The binder in this post covers a patch of beta strands on catechol 2,3-dioxygenase, a bacterial enzyme. The surface is a mixed one, with hydrophobic phenylalanine, valine and methionine side chains lying beside histidines and positively charged lysine and arginine. All the structures and binding outcomes here come from a model, and none has been measured.

The target sequence: MKLNHLNLTVSDVQSTADFLVQYFGMQIKHTRGSGFAVLFDDSGFVLTLMKGKQVAYPDTFHIGFIQPNEEQVNQINQRLRDDGFDVDLPQRSHAWTFYVKAPGGFLVEVLH

The starting design, an 83-residue minibinder: GLLTKREFIDRAVQFIEDNLESGKAEAEDFESKNFDVNVFVPVDGATVLVWIENKKDGSSAVLLVPKTQVEEVRKGLERIILN

Structure prediction before any mutation:
């Protein structure tokens, strides 16, 4: 049995989808207006984005992208910082990891 | 024109059935007075995706249904639209 899909309500569908494509290599498979998008990852995991009016997540809510090595974590971190995102450098804890807030309002963990 | 709630559900289900094995991604909009539905039948993956918007309050729902269980789309739409 696999967890194979997730639906997230986000404050802005297009910007959230573009962020996931640009930094995490997801693929937009379908869009409908400004209110709905369907994205796949490389394994065929399905992420759906729906627009919400008042989007708030618990502080600990996140999705994660495990990288094949620490250098990939560093490279994504540097790209995000160069592009003006407010992210800290990766740190050693449970993993080599950092967090970035996606445009849709949720945190994304990038880790190895 | 606008469809009755039942015609709307029947057409959405028929679109999925007609396109399960088309060899390319297919999508269609279905509109009624109070609901918009977008059906997406991807070429890859094992699921059909149905987005439903209630035009009165702006709320939305999504159904992700296995391609082998298309009648579950009918049940889902009936629950959302007819209730």
């Amino acid at each position: 049995m696999k967890l194979n899909h997730l639906n997230l309500t986000v404050s802005d569908v297009q910007s959230t989808a573009d962020f996931l494509v640009q930094y995490f290599g997801m693929q937009i498979k379908h869009t409908r207006g400004s209110g709905f998008a369907v994205l796949f990852d490389d394994s065929g995991f399905v992420l759906t984005l729906m627009k919400g009016k008042q989007v708030a997540y618990p502080d600990t809510f996140h999705i994660g992208f495990i990288q094949p090595n620490e250098e990939q974590v560093n490279q994504i971190n540097q790209r995000l910082r160069d592009d003006g995102f407010d992210v800290d450098l990766p740190q050693r804890s449970h993993a080599w990891t950092f967090y970035v807030k996606a445009p849709g309002g949720f945190l994304v963990e990038v880790l190895h | 024109g606008l469809l009755t709630k039942r015609e709307f559900i029947d057409r959405a289900v028929q679109f999925i059935e007609d396109n399960l094995e088309s060899g390319k991604a297919e999508a269609e909009d279905f509109e009624s007075k109070n609901f918009d539905v977008n059906v997406f039948v991807p070429v890859d993956g094992a699921t059909v995706l149905v987005w439903i918007e209630n035009k009165k309050d702006g709320s939305s729902a999504v159904l992700l249904v296995p391609k082998t269980q298309v009648e579950e789309v009918r049940k889902g739409l009936e629950r959302i639209i007819l209730n």

The binder meets this surface mainly with its own strands. Each candidate makes one edit to the working design, meaning the best design so far, and is compared with it.

Q: Binder Gly45 sits in a loop and makes no steady contact with the target. What does Gly45Ser do?

A: It gives a predicted gain, and Ser45 enters the working design. The serine rests against target Phe40. Glycine has no side chain to offer that ring, so the benefit may come from the added contact, or from a less floppy loop.

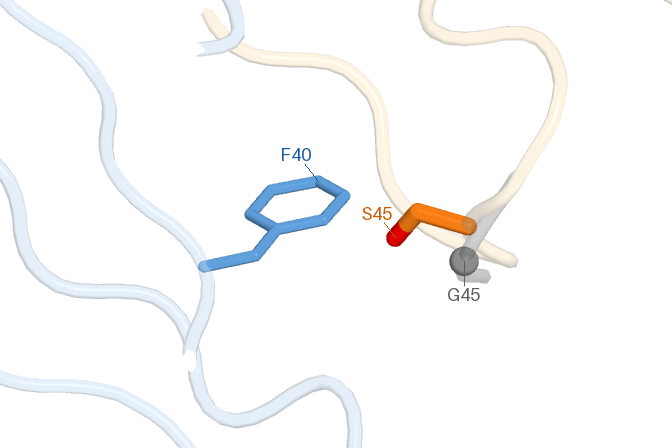
Gly45Ser beside target Phe40, with the old residue in gray, the new side chain in orange and the target in blue. Here and below, any dashes link polar atoms that lie close in one sampled model; the text goes by what most predictions agree on, which may be fewer bonds.

Q: Asp36, on the binder's second strand, forms a salt bridge with target Arg32. How does Asp36Asn fare?

A: This candidate is more likely to bind, by the model, and the edit is kept. Asparagine has a similar shape but no charge, and it only grazes Arg32. The contacts do not explain why giving up the salt bridge helps.

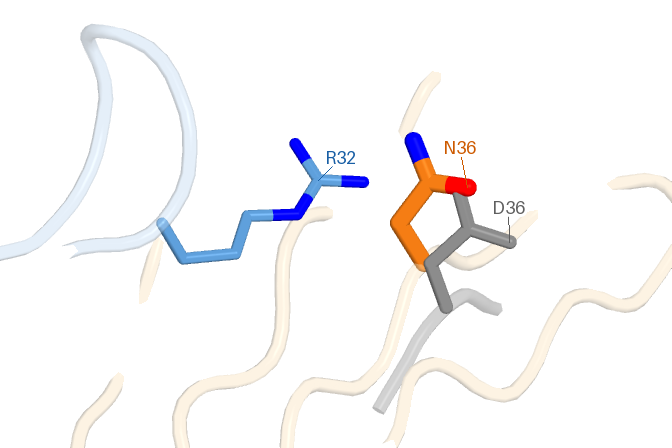
Asp36Asn and target Arg32.

Q: On the third strand, binder Trp51 lies against target Arg32, Gly35, Phe36 and Met50. What happens with Trp51Phe?

A: The edit is computed to be unfavorable, so tryptophan stays. Phenylalanine still meets Phe36 and Met50 but no longer reaches Arg32 or Gly35. The smaller ring probably covers too little of this patch.

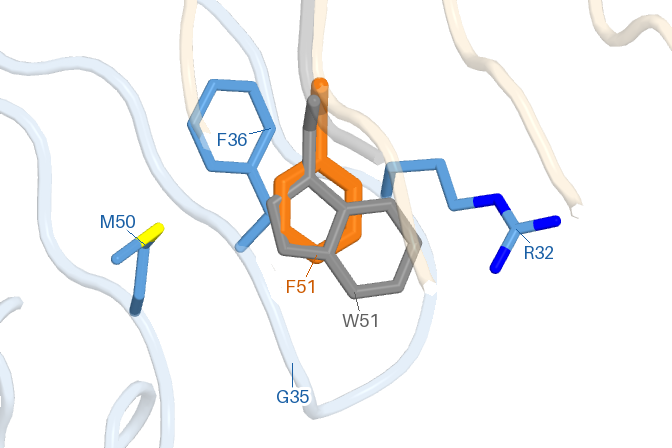
Trp51Phe with target Arg32, Gly35, Phe36 and Met50.

Q: Binder Asp29, on the first strand, makes a salt bridge with target Arg32. What is the effect of Asp29Ser?

A: The result is a large predicted loss, and the model cannot place the binder with confidence. Serine is shorter and neutral, so it presumably cannot replace the charge pairing, which may matter all the more now that binder position 36 is neutral too.

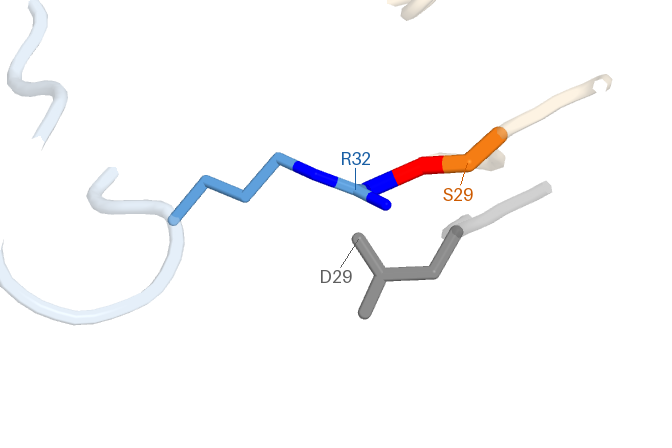
Asp29Ser next to target Arg32.

Q: What about Asp29Trp, which puts a big aromatic ring in place of the same partner for target Arg32?

A: By the model, this candidate is far less likely to bind. No reliable bound structure emerges. Tryptophan can stack against arginine in other settings, but here it appears to be no substitute for a negative charge.

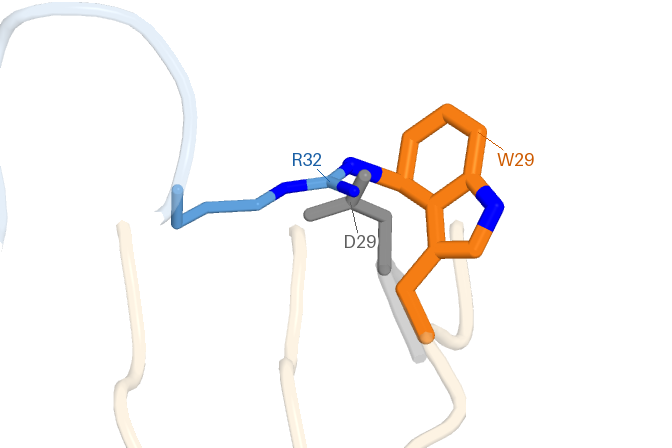
Asp29Trp next to target Arg32.

Q: Binder Asn38, on the second strand, hydrogen-bonds to target His30 and leans on Arg32. How does Asn38His compare?

A: It comes out as a predicted loss and is dropped. Histidine keeps both interactions and also presses against His30, but nearby, binder Phe40 loses touch with target Lys29. The bulkier side chain may nudge its neighbors out of their best fit.

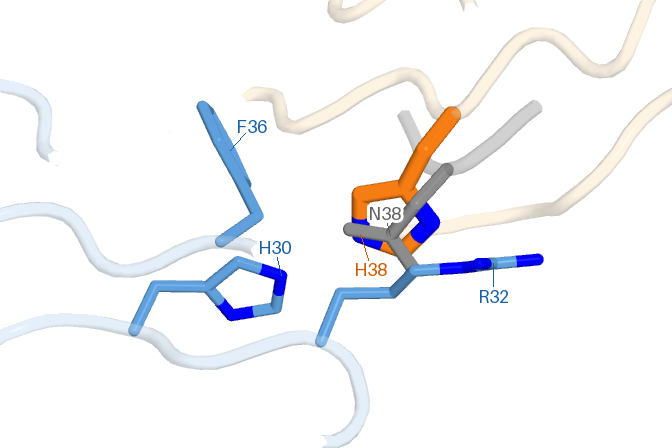
Asn38His among target His30, Arg32 and Phe36.

Q: From a binder loop, Asp44 forms a salt bridge with target Lys29 and touches target Phe40. What comes of Asp44Trp?

A: It is computed to be strongly unfavorable, and Asp44 remains. The binder's placement becomes too uncertain to read contacts from. Losing the charge that pairs with Lys29 is a likely cause, though the ring's bulk could contribute.

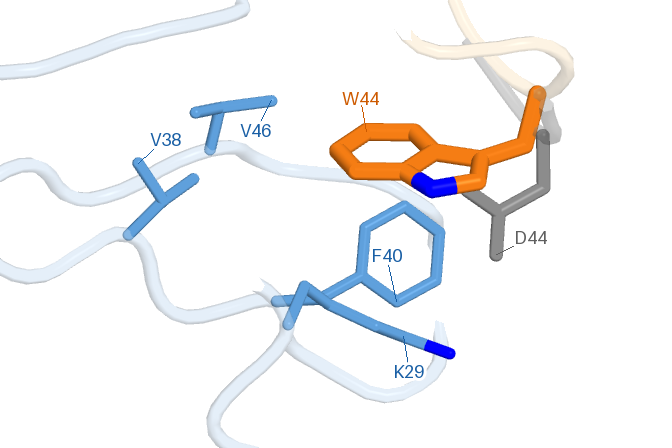
Asp44Trp with target Lys29, Val38, Phe40 and Val46.

Q: Back on the binder's first strand, Asp29Ala trims the partner of target Arg32 to a methyl group. What does the model make of that?

A: It predicts a large loss and finds no convincing way to seat the binder. Small polar, large aromatic and small nonpolar replacements all fare badly here, which points to the missing carboxylate as the shared cause.

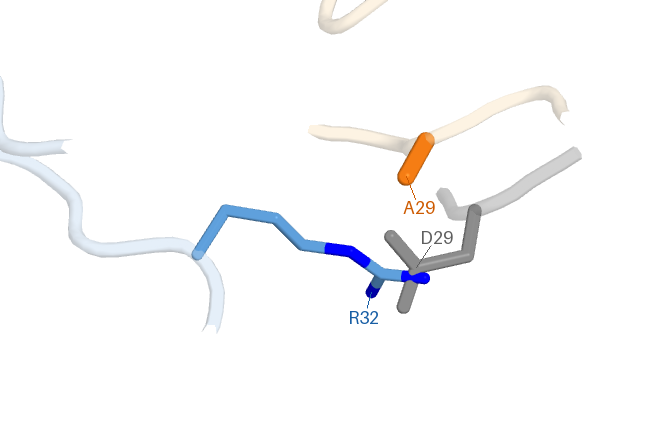
Asp29Ala next to target Arg32.

Q: Asn38Tyr changes the second-strand binder residue that hydrogen-bonds to target His30 and contacts Arg32. How does tyrosine do?

A: The candidate is much less likely to bind, by the model, and has no dependable bound arrangement. Histidine costs something here and the larger tyrosine costs more, suggesting that room beside His30 and Arg32 is limited.

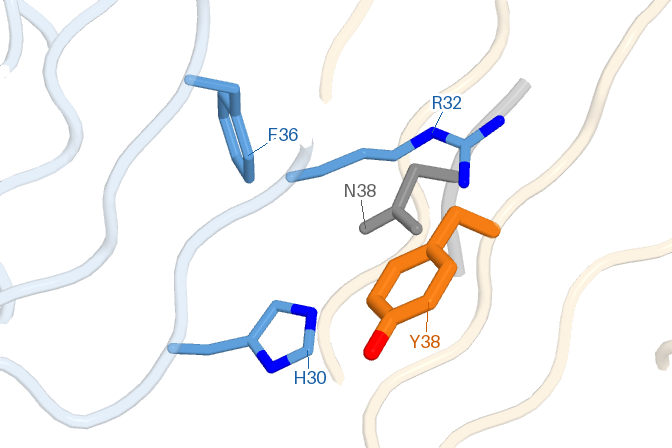
Asn38Tyr among target His30, Arg32 and Phe36.

Q: The binder's own Phe40, on the second strand, nestles against target Lys29, His30 and Val38. What follows from Phe40Asp?

A: A large predicted loss follows, with the geometry of the complex left in doubt. An acid might seem a natural match for Lys29, but much of a lysine is hydrocarbon, and Val38 is nonpolar. Those surfaces probably suit a ring better than a small charged group.

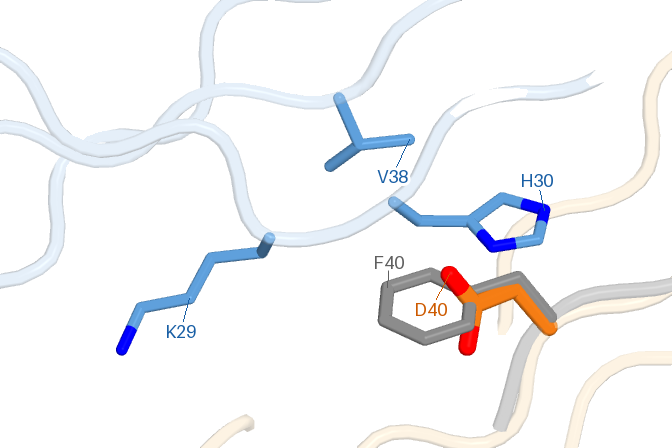
Phe40Asp, laid onto the earlier design's pose, with target Lys29, His30 and Val38.

Q: Binder Val62, on the fourth strand, contacts target Asn7, Phe36 and Met50. Where does Val62Phe land?

A: The model rates it as highly unfavorable and cannot settle on a complex. Both side chains are hydrophobic, so size and shape are the likely issue: the ring may not fit where the compact valine does.

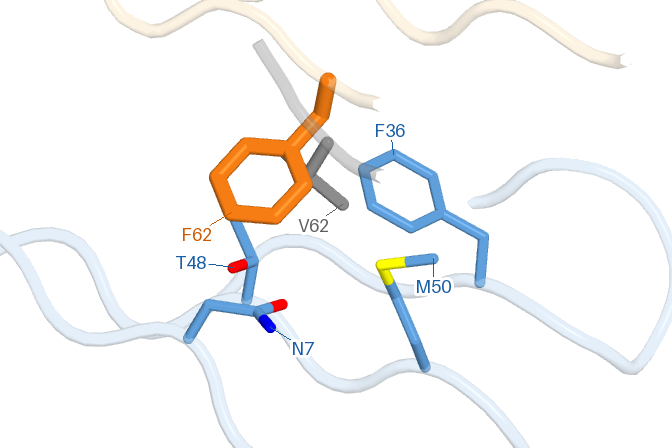
Val62Phe with target Asn7, Phe36, Thr48 and Met50.

Q: Further along that strand, binder Leu64 touches target His5 and Val46. What does Leu64Ile change?

A: The predicted chance of binding is about the same, and the working design keeps leucine. Isoleucine stays against His5 but lets go of Val46, which suggests that this position's contact with Val46 is not essential.

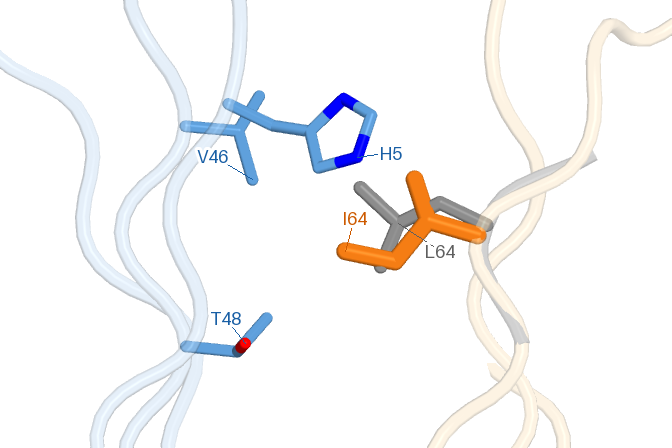
Leu64Ile with target His5, Val46 and Thr48.

Q: Phe40Asn puts a neutral amide where the binder's ring meets target Lys29, His30 and Val38. How does it turn out?

A: Binding becomes far less likely, by the model, and no trustworthy placement is found. Since asparagine and aspartate both do poorly, charge alone is an unlikely explanation. The common factor seems to be the loss of the large nonpolar ring.

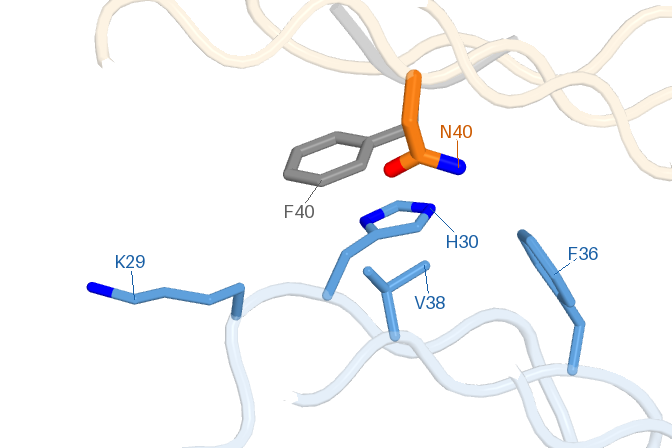
Phe40Asn, laid onto the earlier design's pose, with target Lys29, His30, Phe36 and Val38.

Q: Leu64Thr makes the fourth-strand binder residue beside target His5 and Val46 smaller and more polar. What is the result?

A: The edit is computed to be favorable and joins the working design. Threonine retains the His5 contact and gives up Val46, while binder Val62 now reaches target Thr48. Isoleucine is also beta-branched and makes little difference, so threonine's smaller size or its hydroxyl may be what lets the strand settle better.

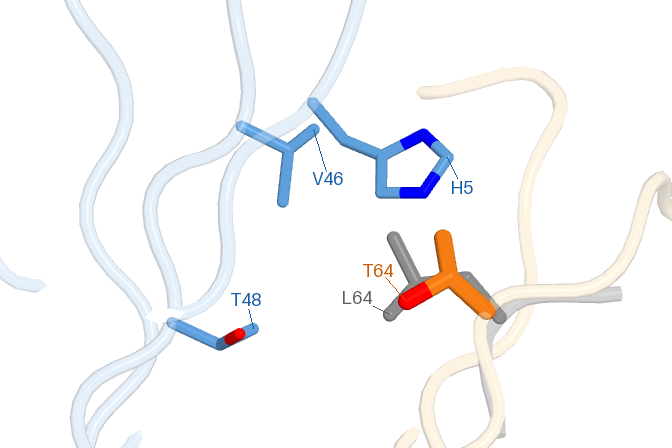
Leu64Thr with target His5, Val46 and Thr48.

Q: Ser45, in the binder loop, rests against target Phe40. What does Ser45Trp bring?

A: The prediction is essentially unchanged, so serine stays. Tryptophan spreads across target His5, Phe40 and Val46, but binder Val62 loses its contact with target Thr48. The extra coverage in one place may be offset by a poorer fit in another.

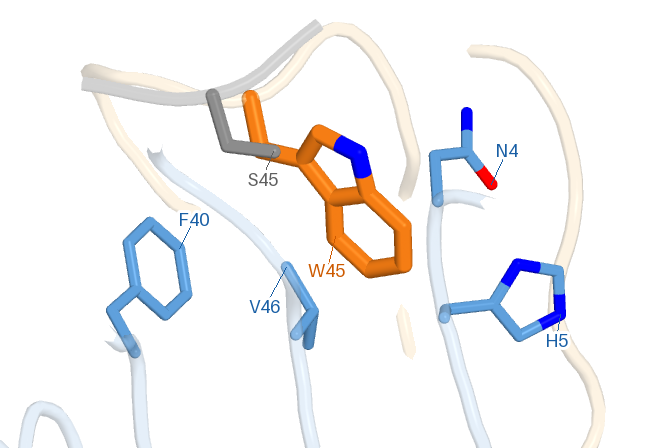
Ser45Trp with target Asn4, His5, Phe40 and Val46.

Q: Binder Ser60, on the fourth strand, only brushes target Met50 and Lys51. How does Ser60Asp fare?

A: It brings a large predicted loss and is set aside. The model is unsure where the binder sits, so any reason is tentative. A carboxylate next to Met50 might have to shed water without getting into position to pair with Lys51.

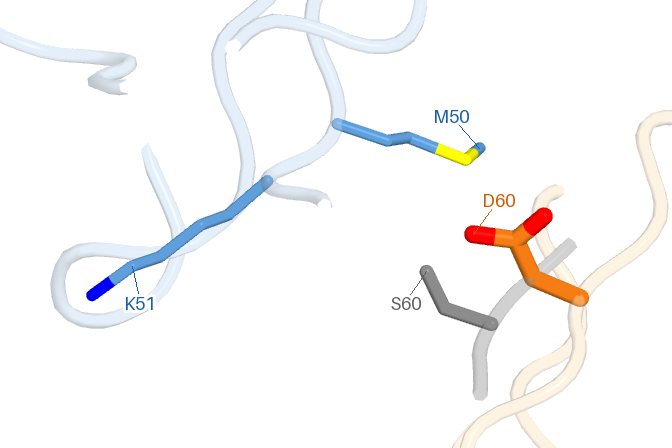
Ser60Asp beside target Met50 and Lys51.

Q: On the third strand, binder Thr47 makes glancing contact with target Val46. What happens with Thr47Met?

A: The candidate is more likely to bind, by the model, and becomes the working design. Methionine lightly touches target His5 instead. A flexible, nonpolar side chain may suit this spot, but so faint a contact does not really explain the gain.

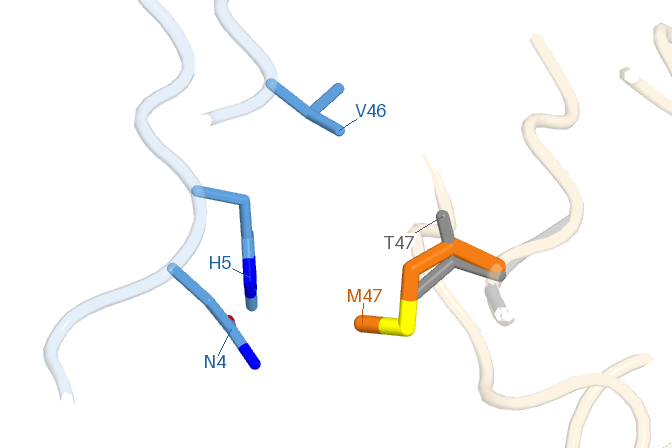
Thr47Met with target Asn4, His5 and Val46.

The best design overall carries Asp36Asn, Gly45Ser, Thr47Met and Leu64Thr. By the model, it is far more likely to bind than the starting design, and its interface is predicted with confidence.

Its sequence: GLLTKREFIDRAVQFIEDNLESGKAEAEDFESKNFNVNVFVPVDSAMVLVWIENKKDGSSAVLTVPKTQVEEVRKGLERIILN

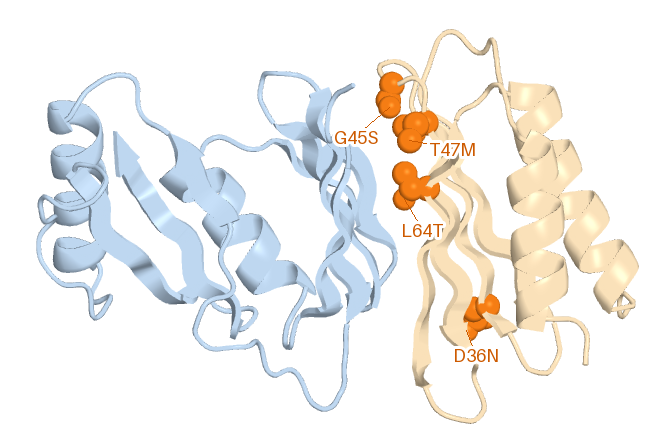
The whole final complex, with the target in pale blue, the binder in pale orange and the side chains that differ from the start as orange spheres.

For this target, the predictions favor well-placed acids alongside a close-fitting hydrophobic face. Binder Asp29 pairs with target Arg32, and binder Asp44 with target Lys29, and every replacement tried at either position is a large predicted loss. Negative charge is not welcome everywhere, though: the model prefers asparagine to aspartate at binder position 36, and serine to aspartate at 60.

On the hydrophobic face, the predictions favor large aromatic rings at binder positions 40 and 51. In the final complex, the phenylalanine covers target Lys29, His30 and Val38, while the tryptophan lies over target Arg32, Gly35 and Phe36 and hydrogen-bonds to the Gly35 backbone. Compact side chains do best at binder Asn38, with its hydrogen bond to target His30, at binder Val62, against target Asn7, Phe36, Thr48 and Met50, and at binder Thr64, beside target His5. Serine is enough at binder position 45 to reach target Phe40, and methionine is preferred to threonine at 47.

The edits to avoid, according to the model, are those that remove the acids at binder positions 29 and 44, shrink the rings at 40 and 51, add bulk at 38 or 62, or put an acid at 60.